The target was a GCN5-related N-acetyltransferase from Bacillaceae.

Target sequence: MHIRHVEKPGTLDEINGITNLMMERIHTLSTDTSEITMHKTVSQALTPGTRSDFFIAVNSEGTIIGAIFLNRNIGLDHGGEYIWLNELYVRKDHRKQGIARKMLMAVVHWAENEGYKAIELETGMNNEATKKLYNSLGFYDVISKRYSRALC

Starting minibinder: MELTDEEIDFAFDLIFLRDDYVGGSINKEEAKEQLDELVSQASEEIKESLRSDKGLKQLYEDLKELLN

All structures here were computed, and the verdicts on binding are predictions drawn from them, not measurements.

## Mutant 1

Carrying M1S, F16L and Q58G, the binder was predicted to attach more firmly, and this mutant became the incumbent. Phe16, in the binder's first helix, had rested against the target's Leu88, Val90, Arg95 and Ala100. The smaller leucine kept Val90 and Arg95 and exchanged the others for Tyr89. Ser1 added a backbone hydrogen bond to target Lys132, while Gly58 gave up most of glutamine's contact with target Ala129. No replacement could be credited alone.

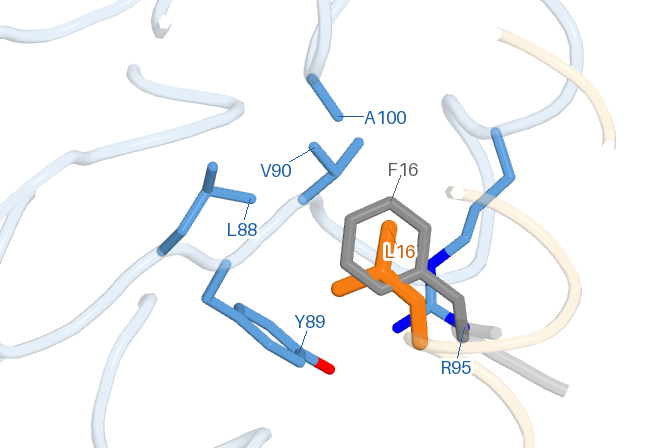
F16L beside target Leu88, Tyr89, Val90, Arg95 and Ala100, with the old side chain gray, the new one orange and target residues blue. The close-ups each come from a single predicted structure, whose polar contacts are dashed; the text goes by what most predictions agree on, which may be fewer bonds.

## Mutant 2

With E2Q, S25I and K54H, predicted affinity fell below the incumbent's. Binder Ser25, in a loop, had hydrogen-bonded to target Lys92. Isoleucine, lacking a hydroxyl, instead leaned on target Arg25 and bonded through its backbone to His27, possibly a poor exchange. Gln2 and His54 preserved their predecessors' contacts.

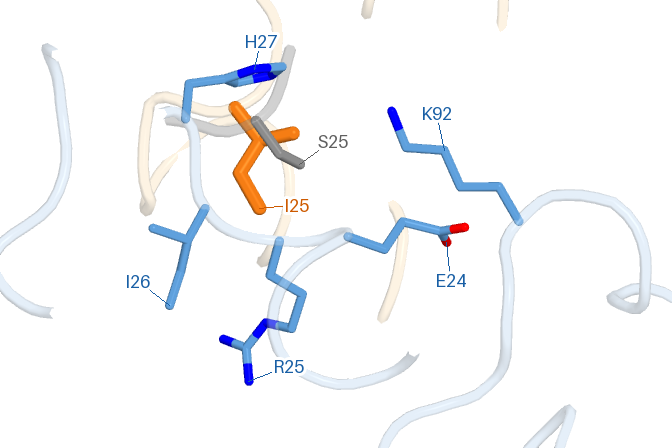
S25I with target Arg25, His27 and Lys92.

## Mutant 3

Once L3A, L16Q and L17Y were introduced, the target was expected to be held more weakly. Shortening the binder's Leu3 removed its contact with target Leu133. Gln16 gained a hydrogen bond to the target's Val90 backbone but left Tyr89, and Tyr17 only grazed the surface. Lost hydrophobic contact may have outweighed the new bond.

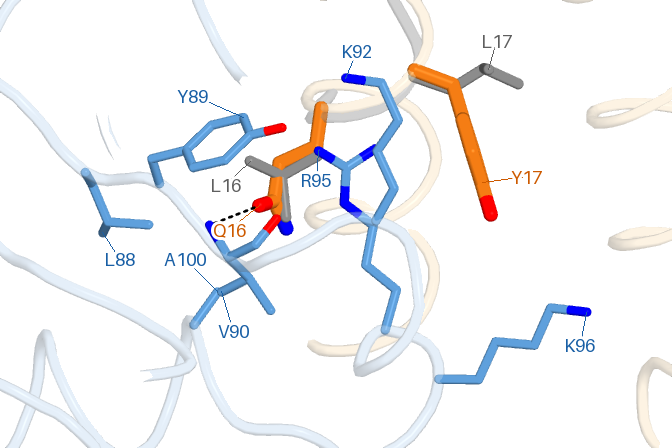
L16Q and L17Y near target Tyr89, Val90, Lys92 and Arg95.

## Mutant 4

The mutant with S1A, L16I and G58N was modelled as a severely compromised binder. Ala1 lost the backbone bond to target Lys132, Asn58 settled against target Asn127, and Ile16 had the same neighbours as leucine. These modest shifts did not explain so large a drop.

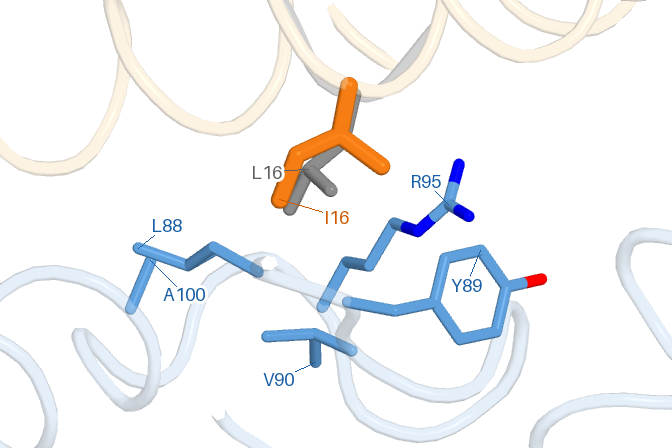
L16I among target Tyr89, Val90 and Arg95.

## Mutant 5

Carrying D5V, L16Y and D20P, the binder was predicted to attach far less firmly. Its Asp5 and Asp20 had formed salt bridges with target Arg101 and Arg95, respectively, and both vanished. Proline may also have strained the first helix. Tyr16 hydrogen-bonded to the target's Leu88 backbone and reached Ala100, but lost Tyr89.

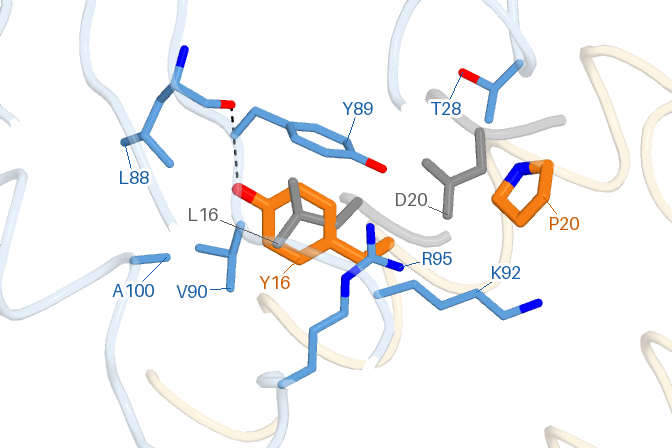
L16Y and D20P with target Thr28, Leu88, Tyr89 and Arg95.

## Mutant 6

With I8E, R18I and G58K, predicted affinity decreased. Binder Ile8 had nestled among target Arg101, Leu133, Ser136 and Leu137. Glutamate gained a salt bridge to Arg101 and a hydrogen bond to Ser136, but placed a charge beside the leucines, where shedding water was probably costly. Ile18 lost arginine's hold on target Gly124 and Met125, and Lys58 found no lasting partner.

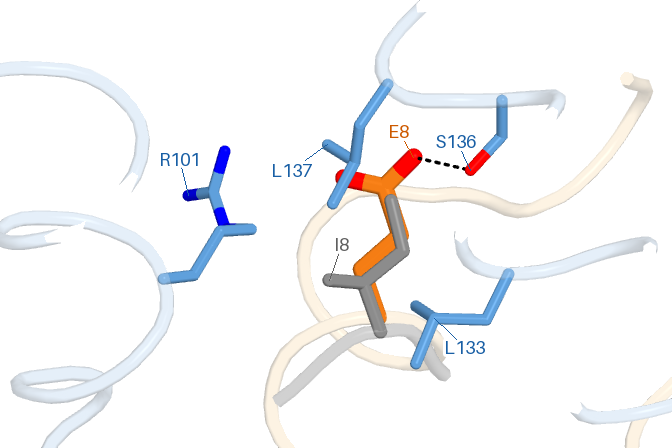
I8E among target Arg101, Leu133, Ser136 and Leu137.

## Mutant 7

Given L3F, R18H and N27T, the target was expected to be held about as tightly as before, so the incumbent stayed. Phe3, near the binder's N-terminus, retained contact with target Lys132 and Leu133 but lost the backbone bond to Ser136. His18 kept target Met125 without Gly124, and binder position 27 remained clear of the interface.

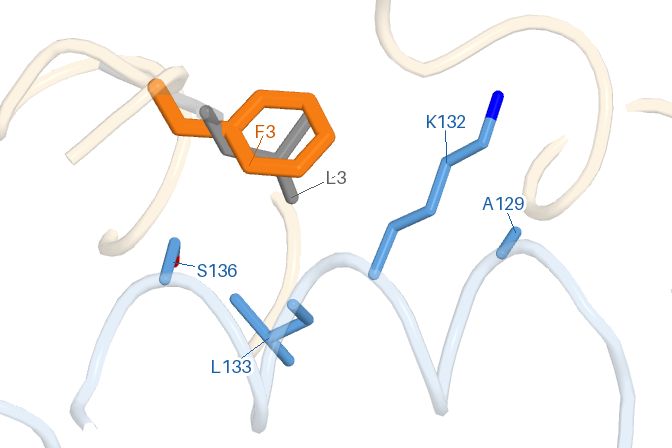
L3F beside target Lys132, Leu133 and Ser136.

## Mutant 8

The mutant with I15M, G23N and L59M was modelled as an improved binder and became the incumbent. Binder Ile15 had only brushed the target, whereas methionine reached its Tyr134. In the fourth helix, Met59 extended leucine's contact with target Met125 to Ala129 and Thr130. Long, flexible, nonpolar side chains plausibly filled this region better. Asn23, like the glycine before it, made only glancing contact.

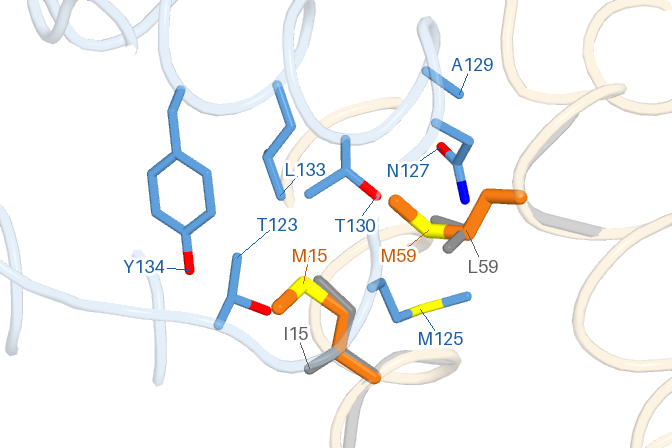
L59M and I15M with target Met125, Ala129, Thr130 and Tyr134.

## Mutant 9

Carrying I26V, S52D and D62E, the binder was predicted to attach with similar firmness, and the incumbent was retained. Glu62 kept aspartate's hydrogen bond to target Asn127, added one to the Asn126 backbone and touched Met125, without evident net benefit. Binder positions 26 and 52 had little or no contact either way.

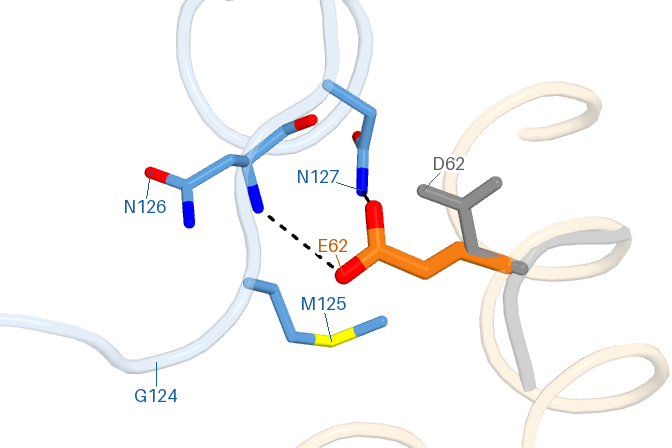
D62E beside target Met125, Asn126 and Asn127.

## Mutant 10

With L3F, A11G and E37K, predicted affinity rose, giving a new incumbent. This time Phe3 kept the backbone bond to target Ser136 and added Ala129 to Lys132 and Leu133. Gly11 largely withdrew from target Leu133, while the binder's Met15 and Met59 both gained contact with it, perhaps using the vacated space. Position 37 stayed away from the target. Since L3F had also appeared in the neutral mutant 7, any benefit from it may have depended on its surroundings.

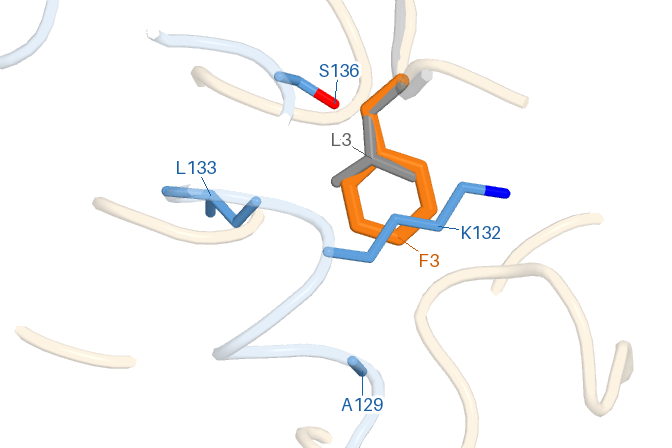
L3F against target Ala129, Lys132, Leu133 and Ser136.

## Mutant 11

Once G11I, R18Q and N23M were introduced, the target was expected to be held much more weakly. Ile11 pressed against target Leu133, possibly crowding its neighbours, since binder Phe3 and Ile8 both let go of target Ser136. Gln18 lost arginine's hydrogen bond to the target's Gly124 backbone. Asn23 had by now been lying against target Leu29, but methionine met target Arg25 instead.

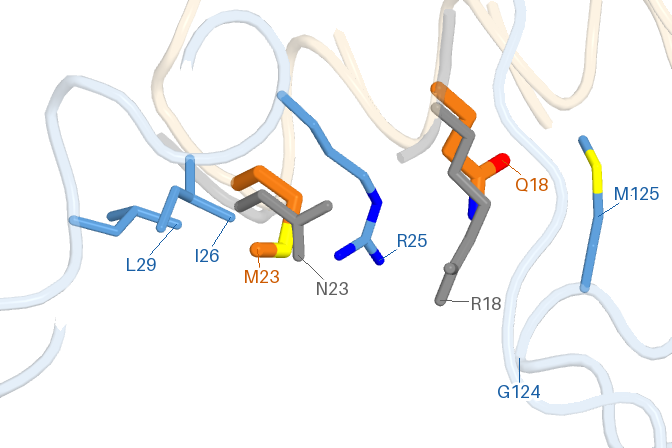
N23M and R18Q with target Arg25, Leu29, Gly124 and Met125.

## Mutant 12

The mutant with F3L, I8E and L16Y was modelled as a much poorer binder. Leu3 lost the ring's contacts with target Ala129 and Leu133. Glu8 again brought charge beside target Leu133 and Leu137, now hydrogen-bonding to Ser136 without a salt bridge. Tyr16 once more left target Tyr89 and bonded to the Leu88 backbone. Together they probably loosened the hydrophobic fit.

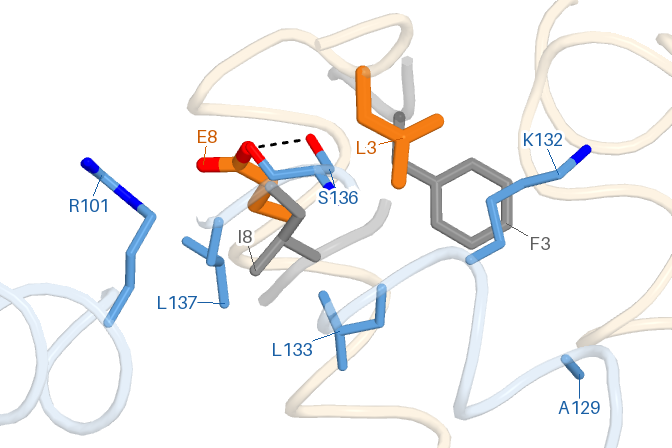
I8E and F3L with target Arg101, Ala129, Leu133 and Leu137.

## Mutant 13

Carrying F3Y, D20S and M59F, the binder was predicted to attach far less firmly. No reliable arrangement of the complex emerged, so the new contacts were unknown. Serine could not reproduce Asp20's salt bridge with target Arg95, and the bulkier residues at binder positions 3 and 59 might have crowded target Leu133, but this remained conjecture.

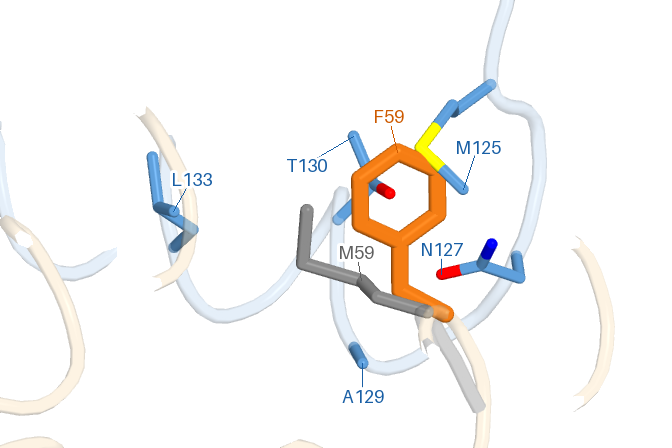
M59F laid onto the earlier design's pose, near target Met125, Ala129, Thr130 and Leu133.

## Mutant 14

With L16I, L17P and D20I, predicted affinity dropped sharply, and the binder sat differently on the target. Ile16 kept target Tyr89 but exchanged Val90 and Arg95 for Arg25. Ile20 met target Ile26 in place of the Arg95 salt bridge. Leu17 had scarcely touched the target, but proline, which lacks a backbone amide hydrogen, may have distorted the helix there.

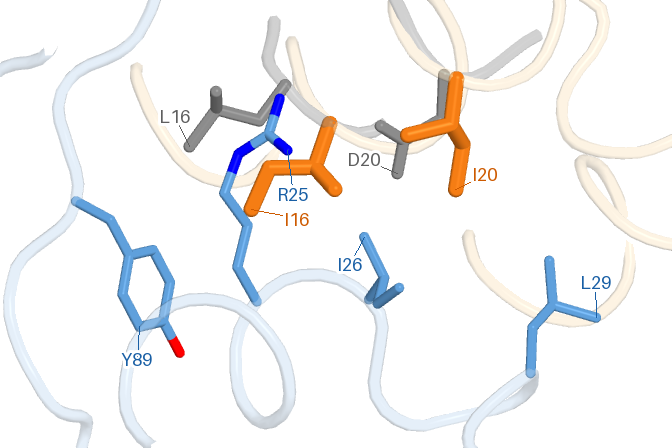
L16I and D20I, with the old binder laid onto the new pose, near target Arg25, Ile26 and Tyr89.

## Mutant 15

Given D9I, L56A and L63I, the target was expected to be held far more weakly. Binder Asp9 had paired with target Arg101, whereas the uncharged isoleucine touched only Lys96 and Gly98. Positions 56 and 63 had little target contact to lose, though changing them might have disturbed the binder's own fold. The lost salt bridge was a likely contributor.

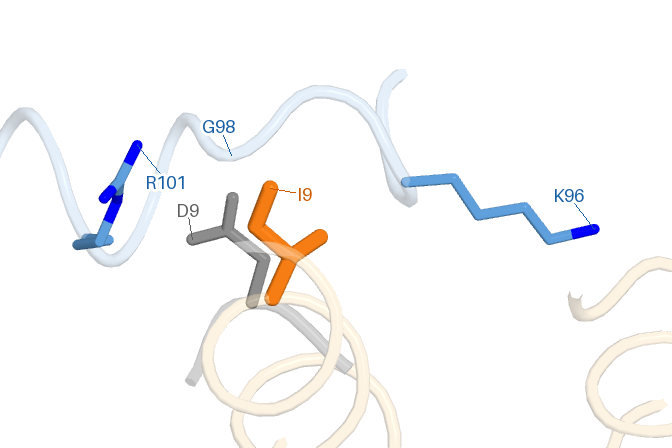
D9I beside target Lys96, Gly98 and Arg101.

## Mutant 16

The mutant with F3E, I8L and G24F was modelled as a badly weakened binder. Glu3 lost all the steady contacts of phenylalanine, and Leu8, despite matching isoleucine in size, no longer reached target Ser136 or Leu137. In the loop, Phe24 moved glycine's backbone bond from target Thr28 to His27. Reduced coverage of the target helix bearing Leu133 offered a plausible explanation.

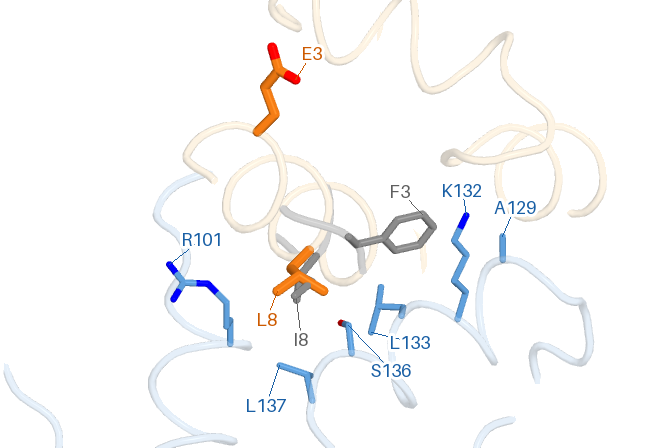
I8L and F3E with target Arg101, Leu133, Ser136 and Leu137.

## Mutant 17

Carrying F3L, L16Y and G58K, the binder was predicted to attach much less firmly. Leu3 again lost target Ala129 and Leu133, Tyr16 repeated its shift from target Tyr89 toward Leu88, and Lys58 merely skimmed target Ala129. Binder Ile8 and Met15 also lost hydrophobic contacts. The resemblance to mutant 12 suggested that F3L, L16Y or their pairing was harmful even without I8E.

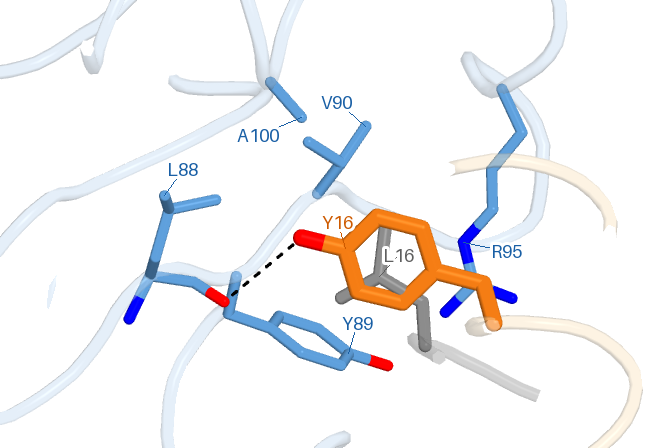
L16Y among target Leu88, Tyr89, Val90, Arg95 and Ala100.

## What the target wanted

Mutant 10 was the best design overall, with a confidently modelled interface and far stronger predicted binding than the start. It carried M1S, L3F, A11G, I15M, F16L, G23N, E37K, Q58G and L59M.

Final sequence: SEFTDEEIDFGFDLMLLRDDYVNGSINKEEAKEQLDKLVSQASEEIKESLRSDKGLKGMYEDLKELLN

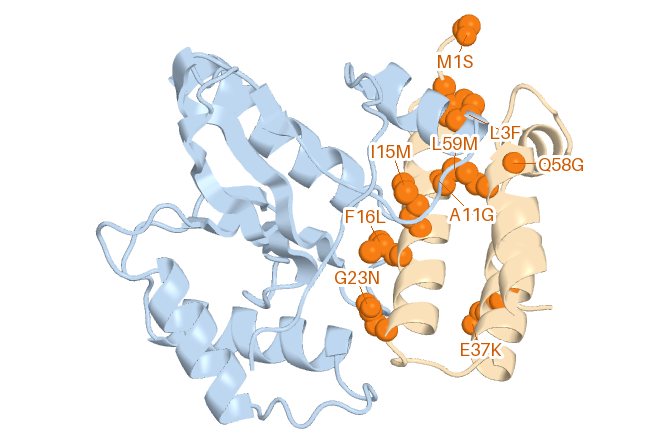
The final complex, with the target pale blue, the binder pale orange and side chains differing from the start as orange spheres.

The predictions favored close nonpolar packing around target Leu133, supplied by the binder's Phe3, Ile8, Met15 and Met59 and the never-replaced Phe12, with little bulk at position 11. Against target Tyr89, Val90 and Arg95, they favored leucine at binder position 16.

They also favored acidic residues facing the target's arginines: Asp5 and Asp9 at Arg101, and Asp20 at Arg95. Further polar contacts joined binder Arg18 to target Gly124, Ser25 to Lys92, Asp13 and Gln41 to Lys96, and Asp62 to Asn127, where glutamate seemed equally acceptable.

Because replacements came in groups, the warnings were inferences. The predictions argued against removing those salt bridges, putting glutamate at binder position 3 or 8, placing tyrosine, isoleucine or glutamine at 16, or introducing proline into the first helix. Extra hydrogen bonds did not rescue mutants that gave up hydrophobic fit.